# Minibinder mutants against an ASCH domain-containing protein

Target, an ASCH domain-containing protein from Verrucomicrobia bacterium SCN 57-15: MILSFGLAKAPALAKTKTVTRRDWSDKYASQFRPGTIHSAWTAAPYARGKFIGKIEIISIQREALVNLSKSREYAREELRKEGGLWTLPEFLKLFEELRFGHPFRVEFKWL

Starting binder, 80 residues: SSAEIEESRASLLLHRRHMEAAIARVFASSASRAEKIDRIDELLDEANNMSEVSAARNPELRRMVLEIRDLLERAKRRLQ

Predicted starting complex, target first:
């Protein structure tokens, strides 16, 4: 499958981003099982995207956003894994503005 | 950077055109209403493949992402 990082290009290109949160159906998320390998792109090919690299899925599960508010250490590590672009208040506000329901937390490694 | 924002804007415009064309193909198809709804749900998942949280840092880019999702949600409502 293709996974796009077009609006978080810098941490994806640097390969320091290892977690992403996606507002997917269960059916779509089932294609990203642990151990599966996918292609990371800056955008889809039809949107002038460029290939970044291969990723392997480590874990995928729905995670309540409130979990980020329960532990400062957890939130700090998650924000670093997301790419280090945001404070926690900024990050949570973005979920609200994008109207994400119950997103999947996807952890991956770069190959 | 300004160049990265403009590149992202151009990509989102192409993505929007893609989704508009895909919606038109769904409506023009001979598929059942239920199958058309399923196809729109698949397009929503594809749009949400492009709509990660870090993508919303710029307010204009965030609005463009939401507009694509709104296009698809409106199309789904027309089939209901």

All complexes were modeled, so contacts and outcomes alike were predictions rather than measurements.

The binder's first helix lay against the target's Tyr46–Arg48 loop, and its second met the strands carrying target Ser4 and Arg22. The third covered a hydrophobic patch around target Trp86 and Leu94, and the fourth reached target Glu97, Leu98 and Arg99. Each mutant was made from the running best, initially the starting design. Replaced residues always belonged to the binder, and their contact partners to the target.

1. The first mutant had methionine in place of Arg57, which rested on target Trp86. Predicted affinity was about unchanged, and the starting design stayed. Met57 only grazed Trp86, suggesting that the original contact contributed little.

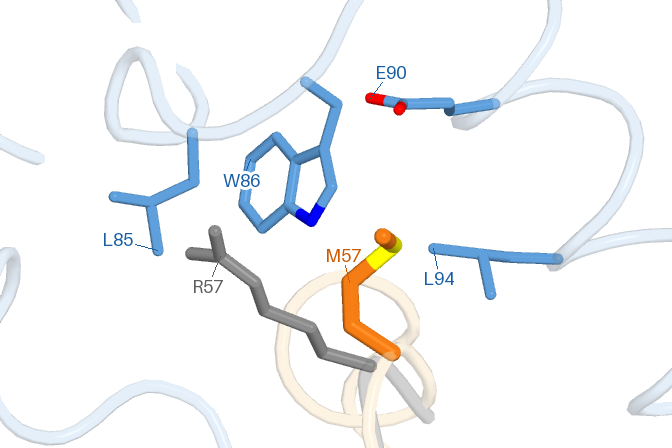
Methionine in place of Arg57 near target Trp86, with the old side chain gray, the new one orange and target residues blue. In every panel, a dashed line is a polar contact in that particular model; the description keeps to bonds found in a majority of the models.

2. Tyrosine went in place of Leu12, aspartate in place of Asn48 and tryptophan in place of Arg69. Leu12 had no steady partner, Asn48 hydrogen-bonded to target Asp23's backbone, and Arg69 formed a salt bridge with Asp23. The mutant was predicted to bind worse. Tyr12 reached Leu7 and Asp48 kept the backbone bond, but Trp69 merely leaned on Leu98. Losing the bridge, and binder Asp70's to target Arg99, may have outweighed the added packing.

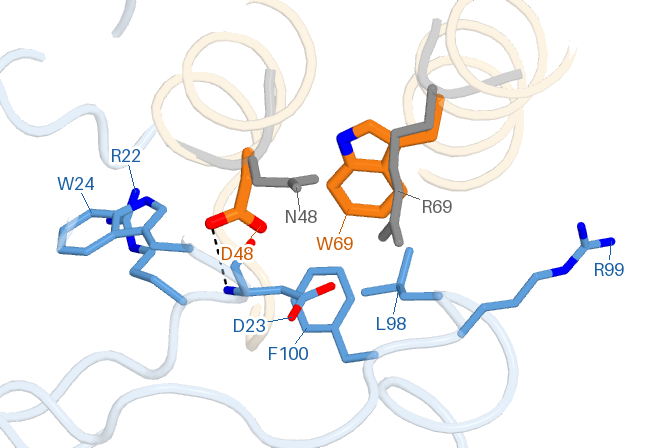
Aspartate in place of Asn48 and tryptophan in place of Arg69, near target Asp23 and Leu98.

3. Isoleucine went in place of His15, which hydrogen-bonded to target Tyr46. Predicted affinity rose, making this the running best. Ile15 lay against Tyr46 and Ala47, suggesting that nonpolar packing suited this loop better than the hydrogen bond. Binder Ser8 also gained a bond to target Gly6's backbone.

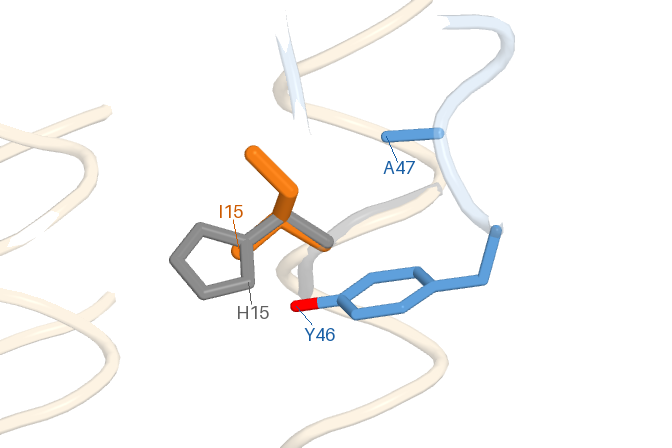
Isoleucine in place of His15, beside target Tyr46 and Ala47.

4. This mutant carried tyrosine in place of Arg62, which touched target Leu94 and paired with Glu97. It was comparable by the score and was not kept. Tyr62 hydrogen-bonded to Glu97 and contacted Leu94 and Leu98, perhaps compensating for the salt bridge.

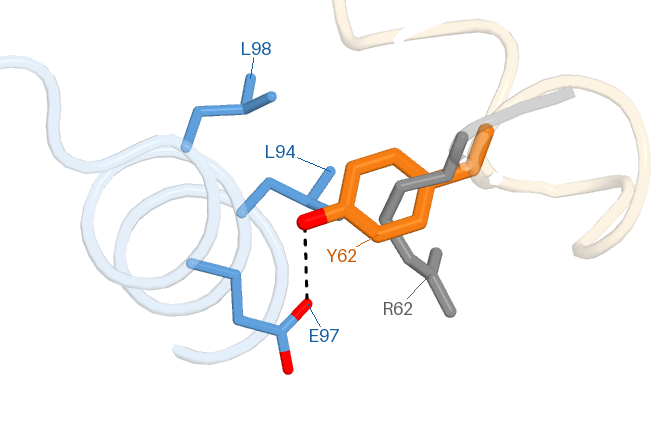
Tyrosine in place of Arg62, near target Leu94, Glu97 and Leu98.

5. Next came isoleucine in place of Leu12, arginine in place of Glu46 and phenylalanine in place of Arg57. Only Arg57 had been well engaged, with target Trp86 and Glu90. Predicted affinity fell. Phe57 kept Trp86 but lost the Glu90 salt bridge, and neither Ile12 nor Arg46 found a steady partner. Since Arg57 had seemed dispensable earlier, the cause was unclear.

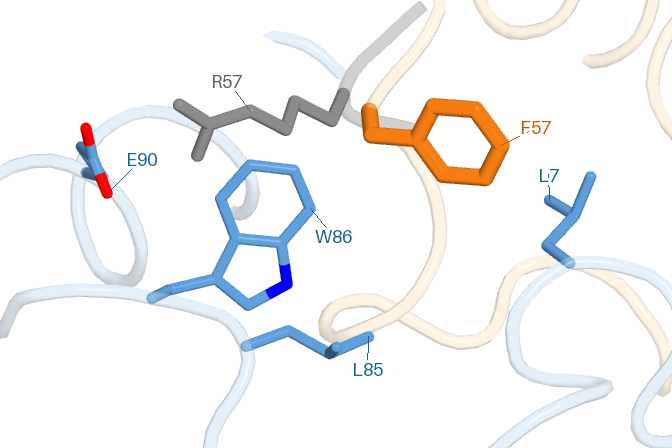
Phenylalanine in place of Arg57, near target Trp86 and Glu90.

6. Tyrosine stood in place of Glu7, threonine in place of Leu14 and arginine in place of Glu52. The glutamates had paired with target Lys9 and Lys17 respectively, while Leu14 touched Ala47 and Arg48. This was a poorer predicted binder. Tyr7 turned to Arg48, Thr14 met Tyr46 and Ala47, and Arg52 moved to Leu7 and Phe100. Abandoning the salt bridges probably contributed.

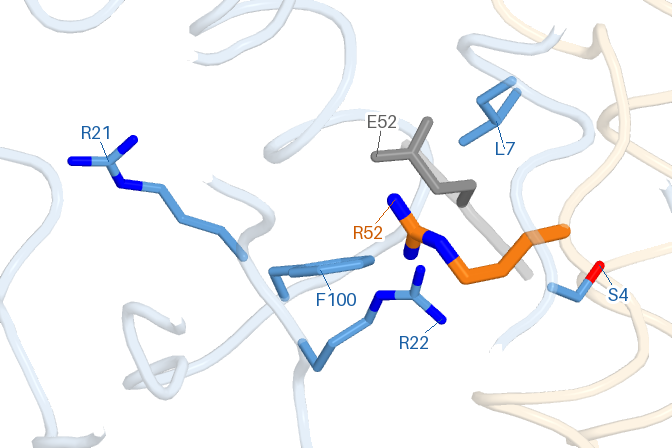
Arginine in place of Glu52 near target Leu7 and Phe100, with the old binder overlaid on the new pose.

7. The replacements were leucine in place of Asn48, tyrosine in place of Ser54, tryptophan in place of Ala55 and leucine in place of Arg57. Asn48 had contacted target Asp23, Ala55 had met Leu7 and Ala8, and the others touched Trp86. Predicted affinity fell sharply. The pose shifted, with Trp55 over Leu94 and Phe95 and positions 54 and 57 off Trp86. The added bulk probably did not fit the original arrangement.

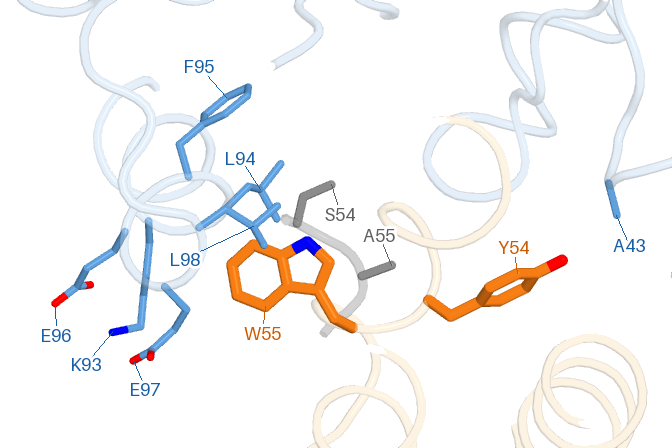
Tryptophan in place of Ala55 and tyrosine in place of Ser54 near target Ala43 and Phe95, with the old binder overlaid on the new pose.

8. Methionine went in place of Arg57, tyrosine in place of Leu61 and leucine in place of Asp70, whose partners included target Glu90, Leu7 and Arg99 respectively. The combination was predicted to diminish binding. Met57 moved onto Leu7, which Tyr61 only brushed, and Leu70 could not pair with Arg99. Lost salt bridges and disturbed packing around Leu7 were plausible causes.

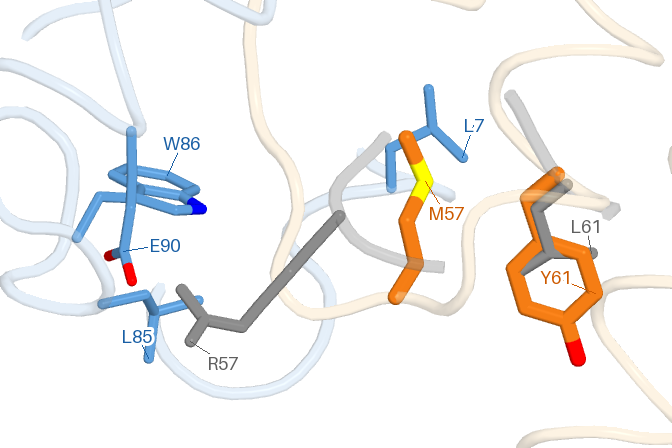
Methionine in place of Arg57 and tyrosine in place of Leu61, near target Leu7 and Trp86.

9. Lysine was tried in place of Glu4, which skimmed target Lys9 and Ala10. Predicted affinity held steady, and the running best stood. Lys4 hardly reached Lys9, so charge at this edge apparently mattered little.

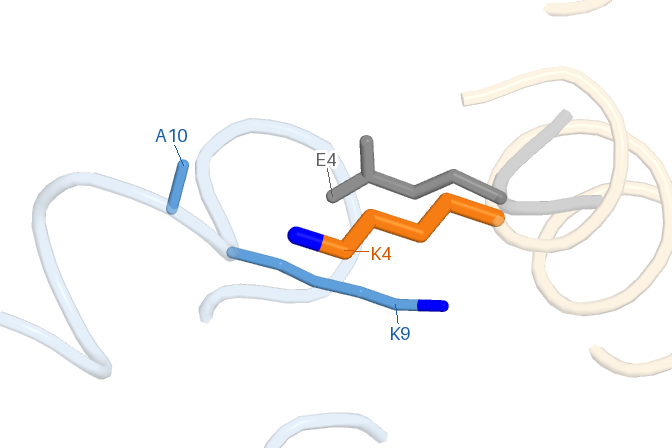
Lysine in place of Glu4, near target Lys9 and Ala10.

10. This mutant had tyrosine in place of Asp45, lysine in place of Ala55 and glutamate in place of Arg69. Asp45 had hydrogen-bonded to target Ser25, Ala55 had touched Leu7 and Ala8, and Arg69 had paired with Asp23. It was inferior by the score. In a shifted pose, Tyr45 packed without hydrogen bonds, Lys55 met Leu94 and Phe95, and Glu69 disengaged. Both crowding and lost polar contacts may have hurt.

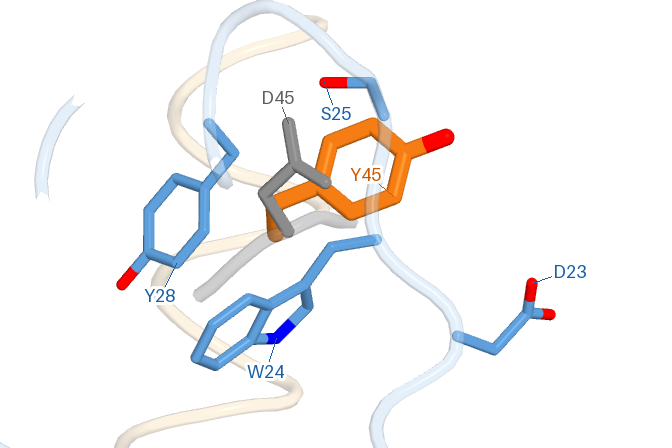
Tyrosine in place of Asp45, near target Trp24, Ser25 and Tyr28.

11. Valine went in place of Asn49, tryptophan in place of Ser54, tyrosine in place of Arg57 and methionine in place of Arg69. Asn49 had hydrogen-bonded to target Tyr28 and the Ile2 and Ser4 backbone; Ser54 and Arg57 had touched Trp86, and Arg69 had met Asp23. The mutant was predicted to bind far worse. Both aromatics reached Leu94, but Met69 lost contact and Val49 could not make the amide's bonds, likely a costly exchange.

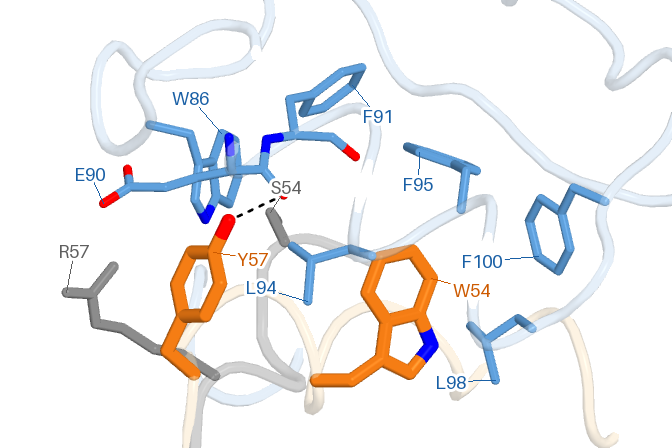
Tryptophan in place of Ser54 and tyrosine in place of Arg57 near target Trp86 and Leu94, with the old binder overlaid on the new pose.

12. Asparagine stood in place of Ser11, glutamine in place of Met50 and aspartate in place of Glu52. Ser11 had bonded to target Ala47's backbone, Met50 had touched Ala44, and Glu52 had paired with Lys17 near acidic Glu82. This better predicted binder became the running best. Asn11 added a hydrogen bond to Lys9, Gln50 bonded to Ser4 and Ala44's backbone, and Asp52 bridged both Lys17 and Arg22. The richer polar network probably helped, though no replacement was isolated.

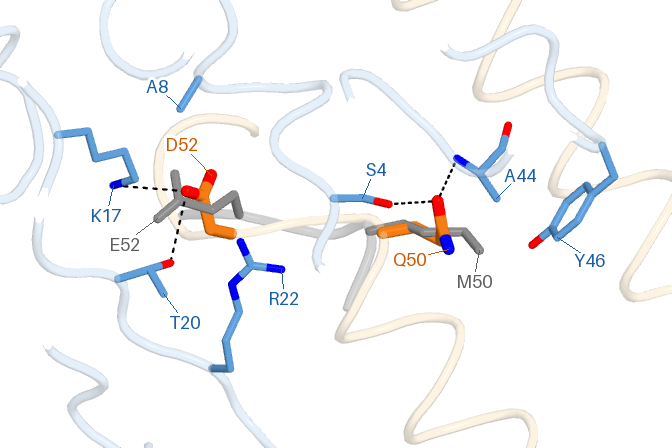
Aspartate in place of Glu52 and glutamine in place of Met50, near target Ser4, Lys17 and Arg22.

13. Next came lysine in place of Leu14, glutamine in place of Asn49 and valine in place of Leu61, whose partners included target Arg48, Ile2 and Leu7 respectively. Predicted affinity fell. Lys14 and Val61 kept their contacts, while Gln49 held Ser4 but lost the hydrogen bonds to Ile2 and Tyr28. The longer amide may have fitted less precisely.

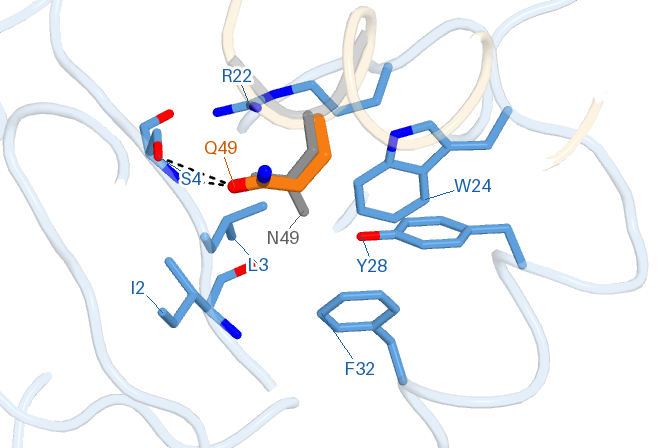
Glutamine in place of Asn49, near target Ile2, Ser4 and Tyr28.

14. Phenylalanine went in place of Met19, arginine in place of Asn49 and lysine in place of Arg62. Met19 had grazed target Tyr46, Asn49 had nestled against Leu3, Trp24 and Tyr28, and Arg62 had paired with Glu97. This was a much poorer predicted binder. Phe19 and Lys62 behaved like their predecessors, but Arg49 retained only its main-chain bond to Arg22, making it the likeliest cause.

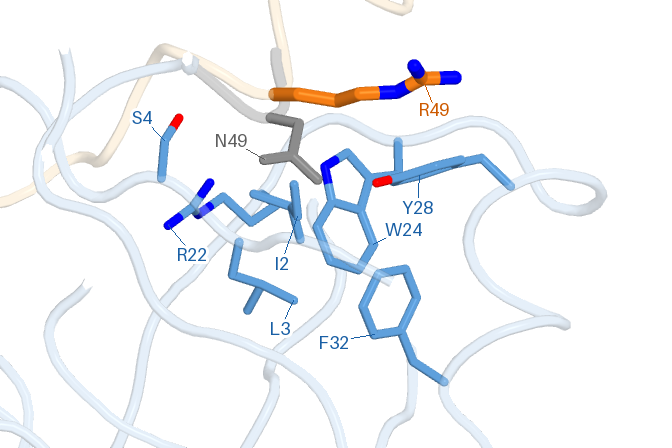
Arginine in place of Asn49, near target Leu3, Arg22 and Tyr28.

15. The replacements were isoleucine in place of Asn11, serine in place of Asn48, and tyrosine in place of both Gln50 and Arg69. The old residues' polar partners included target Lys9, Asp23, Ser4 and Asp23 respectively. The set was predicted to diminish binding. Ser48 kept its bond, but Ile11 and Tyr50 offered only packing and Tyr69 disengaged. Packing apparently could not make up for the polar contacts.

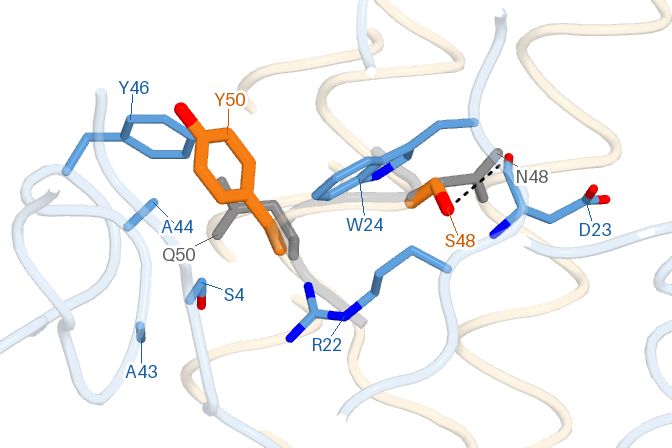
Tyrosine in place of Gln50 and serine in place of Asn48, near target Ser4, Asp23 and Ala44.

16. Arginine went in place of Ser54, which touched target Leu7, Ala8 and Trp86. Predicted affinity fell. Arg54 lay against Trp86 and Phe100, and binder Gln50 lost its bond to target Ala44. In this setting, the long side chain may have unsettled its neighbors.

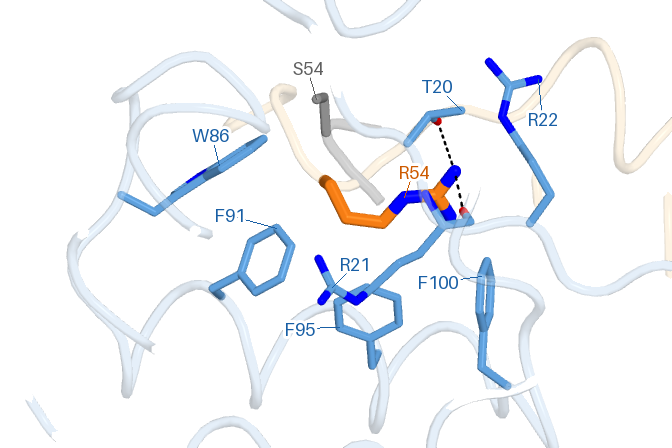
Arginine in place of Ser54, near target Trp86 and Phe100.

17. Methionine was again tried in place of Arg57, by now hydrogen-bonded to target Leu85's backbone. The mutant was predicted to bind about equally well and was not kept. Met57 settled on Trp86 and Leu94, apparently an even trade.

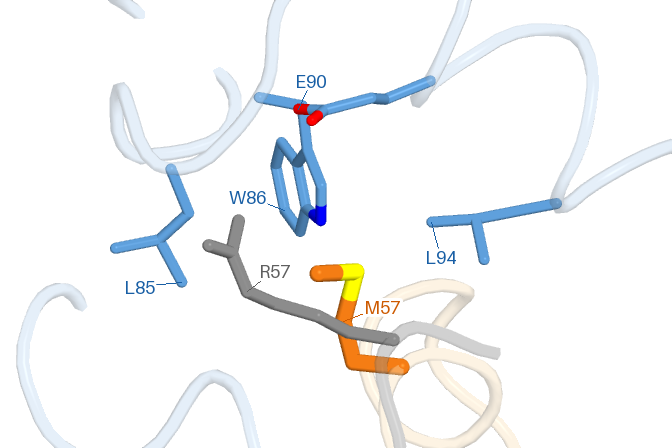
Methionine in place of Arg57, near target Leu85, Trp86 and Leu94.

18. This mutant combined arginine in place of both Ala21 and Ser54, alanine in place of Ser51 and methionine in place of Arg57. Ala21 had no steady partner, Ser51 grazed target Leu7 and Arg22, Ser54 touched Trp86, and Arg57 bonded to Leu85. It was superior by the score and became the running best. Arg54 now bonded to Gly83's backbone amid Ala8, Pro11 and Trp86, while Met57 covered Trp86 and Leu94. Arg21 stayed free and Ala51 made only glancing contact. Neither Arg54 nor Met57 had helped alone, so the accompanying replacements may have let Arg54 sit more favorably.

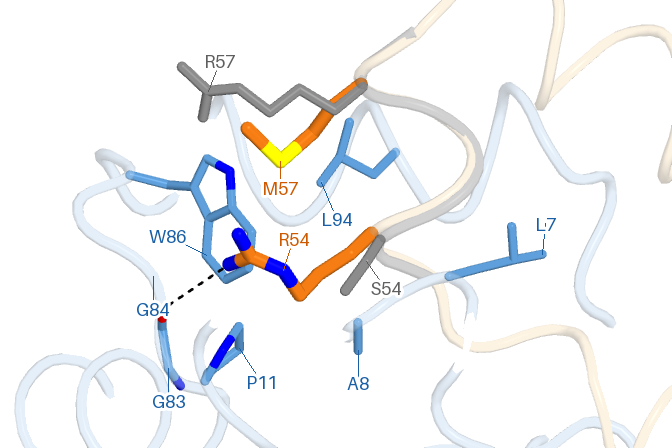
Arginine in place of Ser54 and methionine in place of Arg57, near target Gly83, Trp86 and Leu94.

19. Methionine went in place of Glu7, glutamate in place of Met57 and glutamine in place of Leu66. Glu7 had paired with target Lys9 and Lys50, Met57 had covered Trp86 and Leu94, and Leu66 had touched Leu98. The mutant was predicted to bind worse. Gln66 kept Leu98, but Met7 forfeited the salt bridges and Glu57 left Leu94, either of which could have contributed.

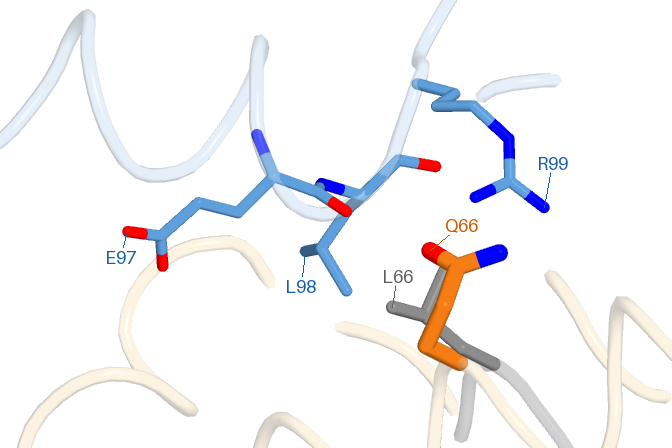
Glutamine in place of Leu66, near target Leu98.

Mutant 18 was the overall best, predicted to bind far better than the start. It carried Ile15 from mutant 3; Asn11, Gln50 and Asp52 from mutant 12; and its own Arg21, Ala51, Arg54 and Met57.

Final binder: SSAEIEESRANLLLIRRHMERAIARVFASSASRAEKIDRIDELLDEANNQADVRAAMNPELRRMVLEIRDLLERAKRRLQ

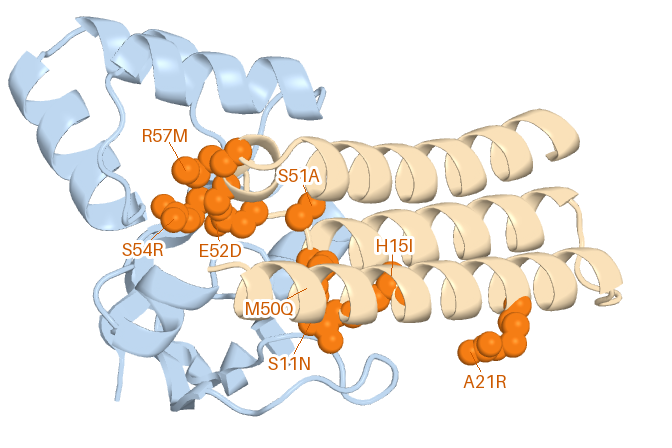
The final complex, with the target pale blue, the binder pale orange and side chains differing from the start as orange spheres.

The predictions favored a polar center flanked by nonpolar packing. Binder Asn49 and Gln50 supplied amides around target Ser4, Asp52 offered an acid to target Lys17, and Asp45 bonded to target Ser25. Hydrophobic binder Ile15 suited target Tyr46 and Ala47, the only gain traced to a single replacement, while binder Val53, Ala56 and Met57 covered the target's Leu94 patch. At the edges, acids at binder positions 7 and 70 met target lysines and Arg99.

Mutants that replaced binder Asn49 or Arg69, enlarged Ala55, put aromatics at 54 or removed those acids were all poorer predicted binders, though each carried other replacements too. Binder positions 4, 57 and 62 tolerated the single replacements tried, and the predictions favored arginine at 54 only in combination.